# Engineering a nanobody against a spider mite dUTPase

The target was deoxyuridine 5'-triphosphate nucleotidohydrolase (dUTPase) from spider mites (Tetranychidae), an enzyme that hydrolyzes dUTP to dUMP. The site comprised strands rich in isoleucine and valine, bordered by largely polar loops.

Target sequence: MSLFFSRCYSSASPLVKATSGSVGFDIKSFEHLILPVGKTVIVKTGIKVKPPEGTYVRIASRSGLASQGIIVHGGVIDPDYTGEIKVILHNCSDRHFIINKDMKIAQLIVEKAEFPELIEVEHIVDCSERGEKGFGSSGL

Starting nanobody: QLQLVESGGGLVQAGGSMRLSCAASGSVSFPFYGWHRQAPGKQRELVAAIIDGRAASDDSVKGRFTISRDNTKNTVYLQMNSLKVEDTAVYYCARSESPTRWPSYWGQGTQVTVSS

This is the structural model for those sequences.
């Protein structure tokens, strides 16, 4: 199975696999900005992705940034999303943080998921106890 | 209009120190202060900034470079210690009207060359 990606701009940096054993692909900033103390900023990456069928992409924190208090918010990328990947970063630290273009700011992880149809019902039925409460005659 | 004049650059040996200065004059409506650098063949990158009295430094220079401000002289400084050859670049003083998106203005730059 493969993760396909493309660049929105020729000057965007490609996804990078950190090591052969890594689950994630590093994604880099397309922007120069500051992430102020206690603030959340949306960062462009110049990258689009297409995951395999039955999967979606999760944007996850990189441990080096997370240990400095810089974490990814949200990060669920639905497989039918065709737009630019943008990374939502929050600064939980007590210091302003500088992000320069081509800095690795997050990682993308391809994850399996179920895509069920959503059905509303009037009640949730407890199937594990239903038969035990039926008395004698319910044997039919 | 806003004018930014950098000074203090030059040649320095690796492991040495250097202090850059930036004097601002003219109409000022950009309260956020910073330094960028551009190494040969590379894009200009933000190195250090002051926002709301707090300094920020890029990880590549953290612990070695210190930004400071003298409000009485309208001057911003960049103290550079333990210089490495990879610090060779043109250094630009910068101002911004936004704490997040940089820069709104920058000067003509001063060359810093670190020799091995």
């Amino acid at each position: 199975m493969s993760l396909f990606f493309s660049r929105c701009y020729s000057s965007a940096s490609p996804l990078v696999k950190a090591t052969s054993g890594s689950v994630g692909f590093d994604i880099k900033s397309f922007e120069h900005l500051i992430l102020p103390v206690g603030k959340t900023v949306i960062v462009k990456t110049g990258i689009k992705v297409k995951p395999p069928e039955g999967t979606y992409v999760r944007i996850a924190s990189r441990s080096g940034l997370a240990s400095q208090g810089i974490i990814v918010h949200g990060g669920v990328i639905d497989p039918d999303y065709t737009g630019e990947i943008k990374v939502i970063l929050h600064n939980c630290s007590d210091r302003h943080f500088i992000i320069n273009k081509d800095m690795k700011i997050a990682q993308l992880i391809v994850e399996k998921a179920e895509f069920p149809e959503l059905i509303e019902v009037e009640h949730i039925v407890d199937c594990s106890e239903r038969g035990e409460k039926g008395f004698g005659s319910s044997g039919l | 209009q806003l004018q930014l004049v950098e000074s203090g650059g030059g040649l320095v040996q690796a492991g040495g120190s250097m202090r850059l200065s930036c004097a601002a004059s003219g109409s000022v409506s950009f309260p956020f202060y910073g330094w960028h650098r551009q190494a040969p063949g590379k894009q200009r990158e933000l190195v250090a900034a002051i926002i709301d009295g707090r300094a920020a430094s890029d990880d590549s220079v953290k612990g070695r470079f210190t930004i400071s401000r003298d409000n009485t002289k309208n001057t911003v400084y960049l103290q550079m210690n333990s210089l490495k050859v990879e610090d060779t670049a043109v250094y630009y003083c910068a101002r911004s009207e936004s704490p997040t998106r940089w820069p709104s203005y920058w000067g003509q730059g001063t060359q810093v060359t670190v020799s091995s």

Residues are numbered sequentially along each chain, without an antibody numbering scheme. All structures and effects on binding came from computational prediction, and none was measured. Each candidate was made from the parent, meaning the best design so far, and compared with it.

## The arginines of CDR3 and CDR2

The first candidate carried p.Arg101Tyr. In the binder's CDR3 loop, Arg101 formed a salt bridge with target Glu31 and a hydrogen bond to the backbone of target Ile42. Predicted binding deteriorated, and no reliable pose emerged. Tyrosine lacks the positive charge that probably suited Glu31.

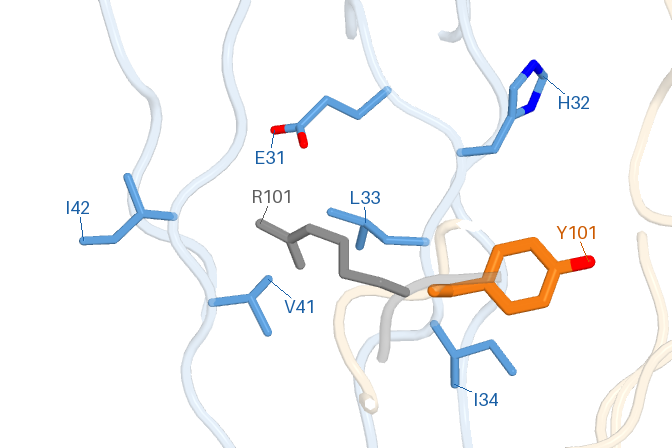
The p.Arg101Tyr swap near target Glu31 and Ile42, with the old side chain gray, the new one orange and target residues blue. Throughout, dashed lines are the polar contacts of just the one model drawn; the text follows the consensus of the predictions, so the two can differ.

In CDR2, p.Arg54Trp replaced an arginine that hydrogen-bonded to the backbone of target Asp94. With tryptophan present, the binder's hold was predicted to loosen. Its placement became uncertain, perhaps because a rigid ring could not match arginine's reach.

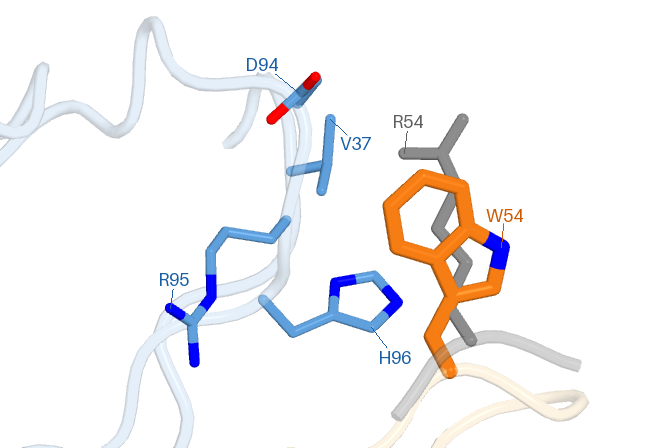
The p.Arg54Trp swap beside target Asp94, Arg95 and His96.

The swap p.Arg54His put a smaller, polar ring at the same Asp94 contact. The computed result was a loss relative to the parent. No dependable pose was found, but histidine may have been too short to keep the bond.

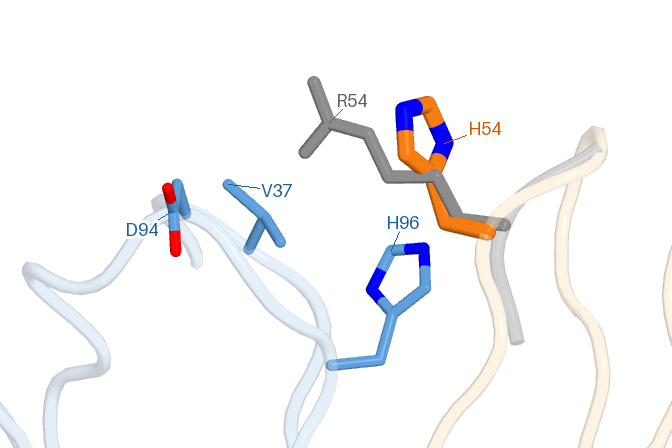
The p.Arg54His swap with target Val37, Asp94 and His96.

Next, p.Arg54Phe + p.Pro99Thr changed that arginine together with a CDR3 proline that grazed target Ile34 and Pro36. The pair shifted predicted binding unfavorably and left the pose unresolved. Neither swap was isolated, although all three rings tried at position 54 were consistent with a preference for a long, flexible hydrogen-bond donor.

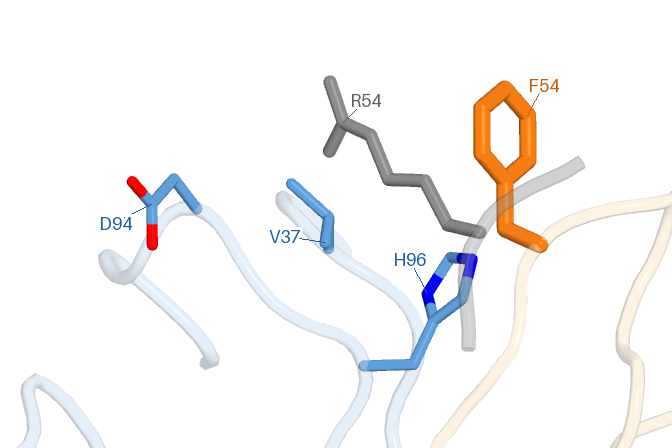
The p.Arg54Phe swap with target Val37, Asp94 and His96.

## Around target Ile34 and Ile98

The candidate p.Arg101Glu + p.Trp102Phe altered both the binder's partner for target Glu31 and the neighboring tryptophan, which rested against target Ile34. Modelled binding weakened, and the complex could not be placed with confidence. Repulsion between the glutamates was plausible, but the share of each swap was unknown.

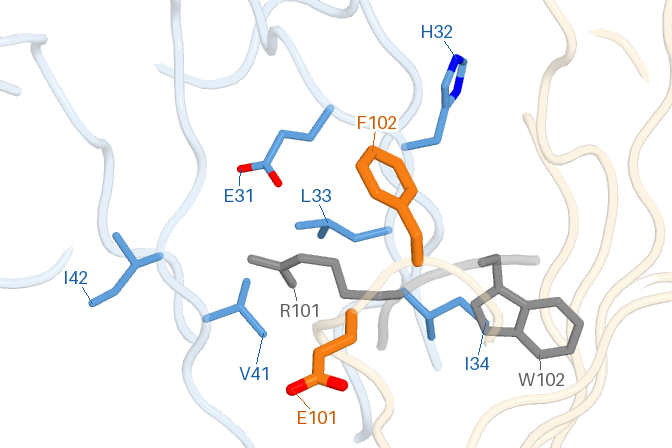
The p.Arg101Glu + p.Trp102Phe pair near target Glu31, Ile34 and Ile42.

In CDR2, p.Ala49Leu enlarged a residue that lightly touched target Ile34 and Ile98. With leucine there, the hold was expected to loosen greatly. No trustworthy pose remained. Although the surroundings were hydrophobic, they probably left room for little more than a methyl group.

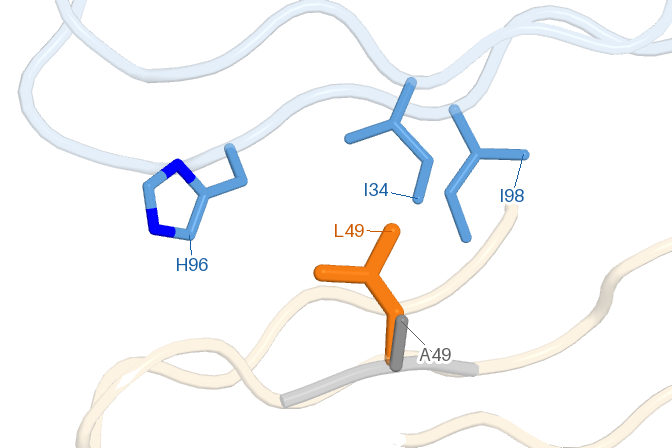
The p.Ala49Leu swap facing target Ile34, His96 and Ile98.

The pair p.Ser57Tyr + p.Trp102Ile replaced a CDR2 serine that brushed target Ile98 and the tryptophan lying on target Ile34. The prediction was a loss, with no settled pose. Added bulk at position 57, removal of the ring at 102, or both could have been responsible.

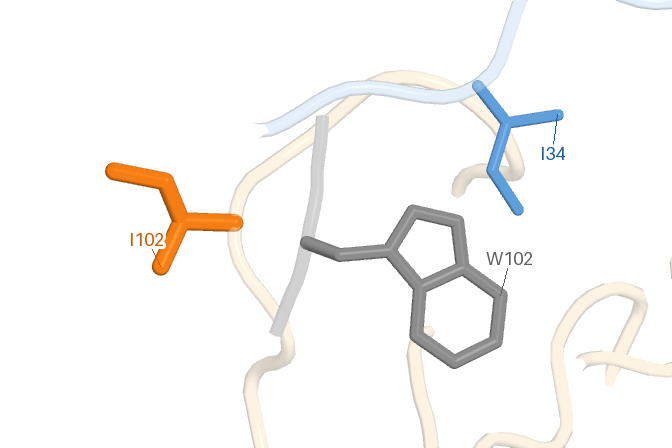
The p.Trp102Ile swap near target Ile34, with the candidate laid onto the parent's pose.

The single swap p.Trp102Ser put a small, polar side chain at that Ile34 contact. It lowered predicted binding and left the contacts uncertain. Serine presumably offered too little nonpolar surface.

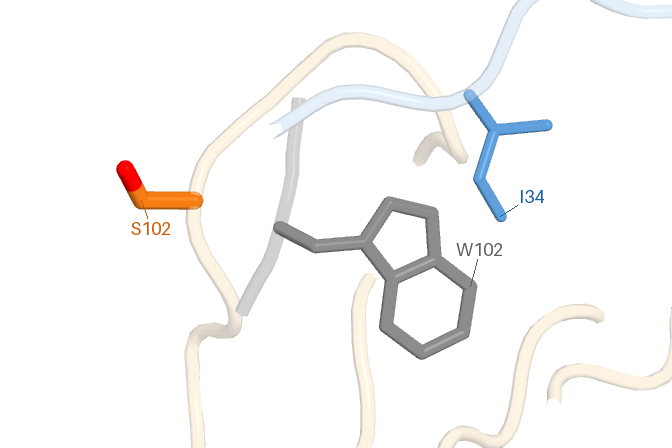
The p.Trp102Ser swap near target Ile34, superimposed on the parent's pose.

With p.Trp102Met, a flexible, nonpolar chain replaced the ring against target Ile34. Computed binding declined, and no convincing pose emerged. Hydrophobic character alone seemed insufficient here.

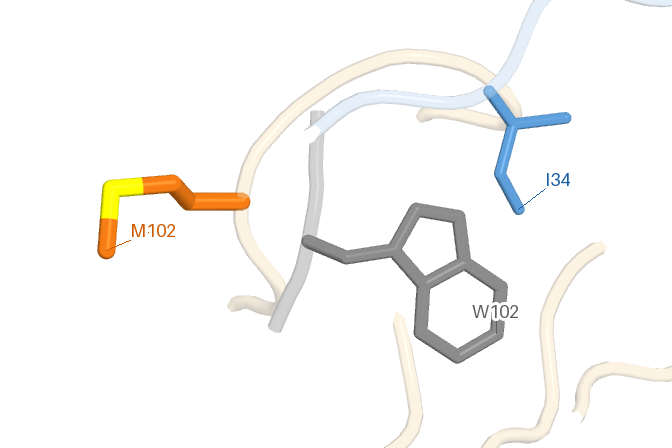
The p.Trp102Met swap beside target Ile34.

The swap p.Asp58Lys reversed the charge of a CDR2 residue that hydrogen-bonded to target Asn100. With lysine present, the hold was predicted to stay about the same. Lys58 only skimmed target Ile98 and Asn100, suggesting that the original bond contributed little. The parent kept its aspartate.

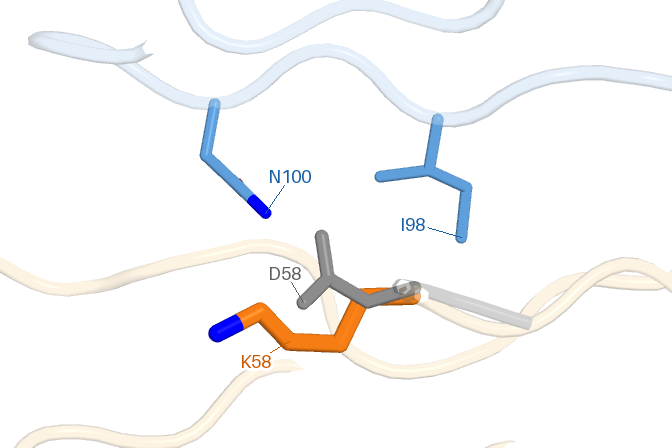
The p.Asp58Lys swap near target Ile98 and Asn100.

Then p.Trp102Ile was examined alone, again replacing the tryptophan on target Ile34. The result was a predicted loss, without a reliable pose. This swap was therefore unfavorable even without p.Ser57Tyr, perhaps because a branched chain could not substitute for a flat aromatic ring.

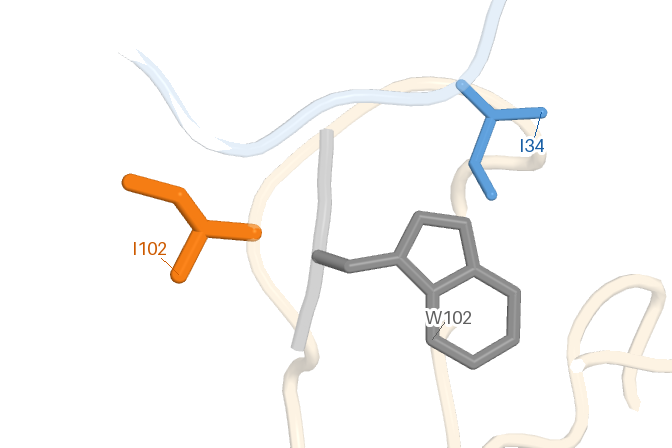
The p.Trp102Ile swap beside target Ile34.

In CDR2, p.Ala56Gly removed a methyl group nestled against target His96 and Ile98. Placed in the parent, it shifted modelled binding unfavorably and made the pose doubtful. Lost packing or greater backbone flexibility could have explained this.

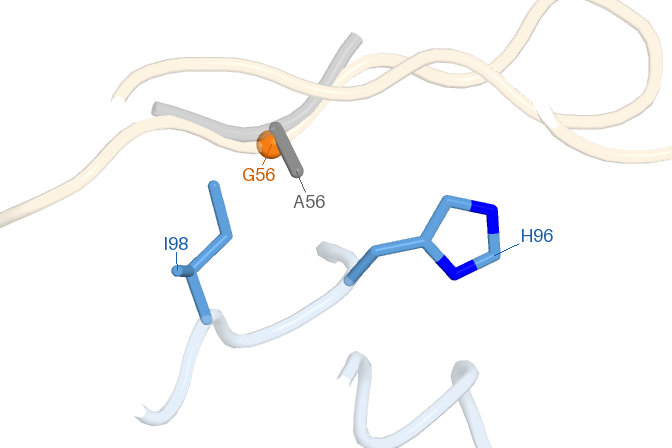
The p.Ala56Gly swap facing target His96 and Ile98.

## The CDR loops near target Ile34 and Pro36

The starting design was still the parent for p.Ile51Leu + p.Trp102Phe. In CDR2, Ile51 contacted target Ile34 and His96 and made a backbone hydrogen bond to the latter, while binder Trp102 also lay against Ile34. Predicted binding improved, and this candidate became the parent.

Leu51 kept both interactions with His96 but leaned on target Pro36 instead of Ile34. Phe102 made no consistent target contact. Binder Phe32 now met Ile34, while framework Leu46 lost touch with it. Repacking around Ile34 may have produced the gain, but neither swap could be credited alone.

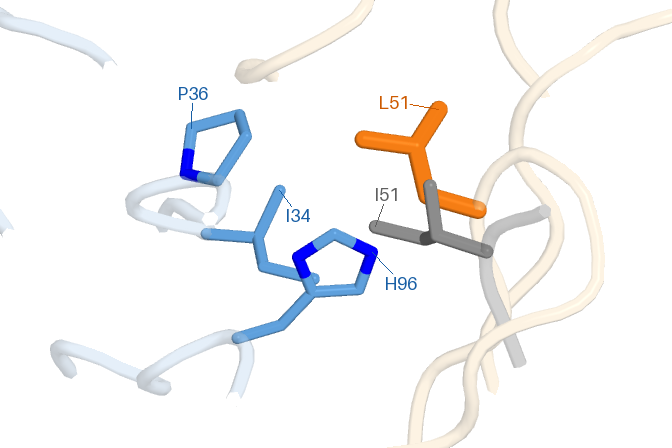
The p.Ile51Leu swap among target Ile34, Pro36 and His96.

In CDR1, p.Phe32Leu changed the residue that had just come against target Ile34. With leucine present, the hold was predicted to tighten greatly, and the swap was carried forward. Leu32 touched the same isoleucine, so its contact alone did not explain the gain. Binder Leu46 and Ala49 also packed against Ile34 in this model, suggesting that the smaller side chain allowed a closer fit.

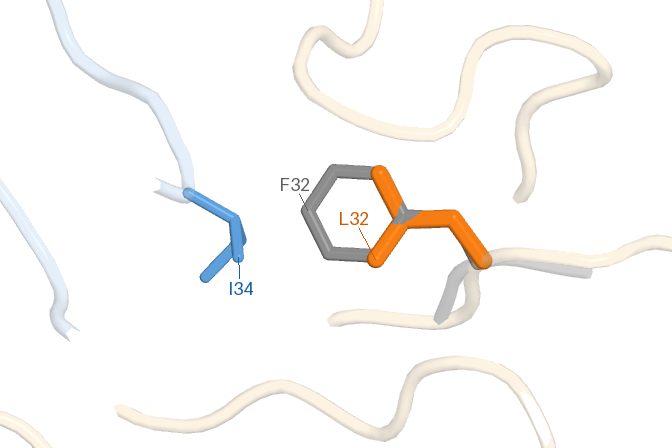
The p.Phe32Leu swap against target Ile34.

The swap p.Pro103Asp replaced a CDR3 proline that had no persistent target contact. The computed result was a loss, so the proline stayed. Asp103 likewise made no steady contact, and the effect may have been indirect, through the shape or charge of the loop.

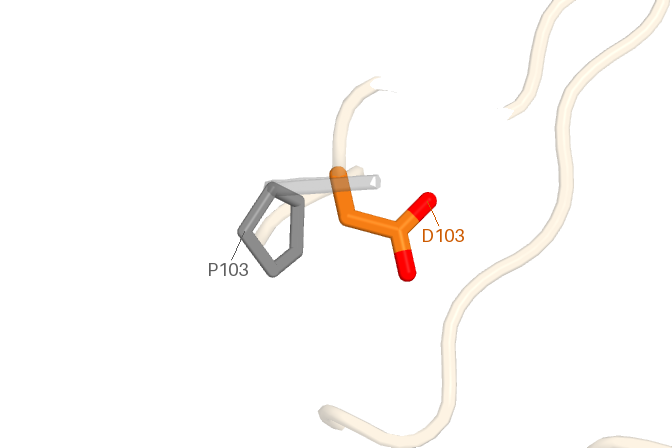
The p.Pro103Asp swap, with no target residue near enough to be drawn.

The pair p.Pro99Thr + p.Thr100Val changed adjacent CDR3 residues. Pro99 grazed target Ile34 and Pro36, while Thr100 packed against both and shared a backbone-to-backbone hydrogen bond with Ile34. The swaps left predicted binding about where it was and were not kept.

Thr99 remained peripheral. Val100 preserved the hydrogen bond, which needs no particular side chain, and packed against target Leu33, Pro36 and Val41. One set of nonpolar contacts had apparently been traded for a comparable one.

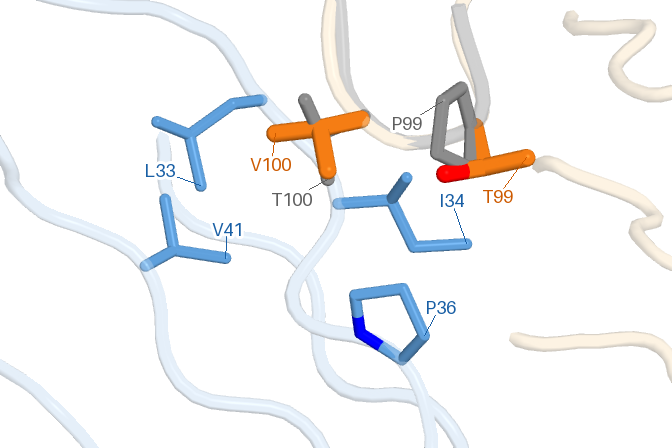
The p.Pro99Thr + p.Thr100Val pair near target Leu33, Ile34, Pro36 and Val41.

## The interface as a whole

The best design carried p.Phe32Leu + p.Ile51Leu + p.Trp102Phe. Its interface was modelled with confidence, and its predicted binding was far better than that of the starting nanobody.

Final sequence: QLQLVESGGGLVQAGGSMRLSCAASGSVSFPLYGWHRQAPGKQRELVAAILDGRAASDDSVKGRFTISRDNTKNTVYLQMNSLKVEDTAVYYCARSESPTRFPSYWGQGTQVTVSS

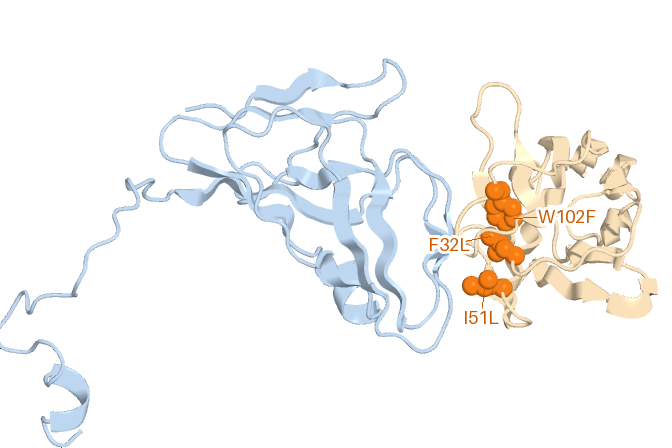
The final complex, with the target pale blue, the binder pale orange and the side chains that differ from the start as orange spheres.

The predictions favored closely fitted nonpolar side chains over target Ile34, Pro36, His96 and Ile98: leucine at binder positions 32, 46 and 51, and alanine at 49 and 56. Leu32 had the clearest support, since Leu51 was tried only together with Phe102. Around this patch, they favored binder Arg54 reaching the backbone of target Asp94, and binder Arg101 pairing with target Glu31. Position 100 supplied a backbone hydrogen bond with either threonine or valine, and position 58 tolerated either charge.

The changes to avoid in the binder, according to the predictions, were rings in place of either arginine, extra bulk at 49, glycine at 56, aspartate at 103 and, at least in the starting design, nonaromatic side chains at 102.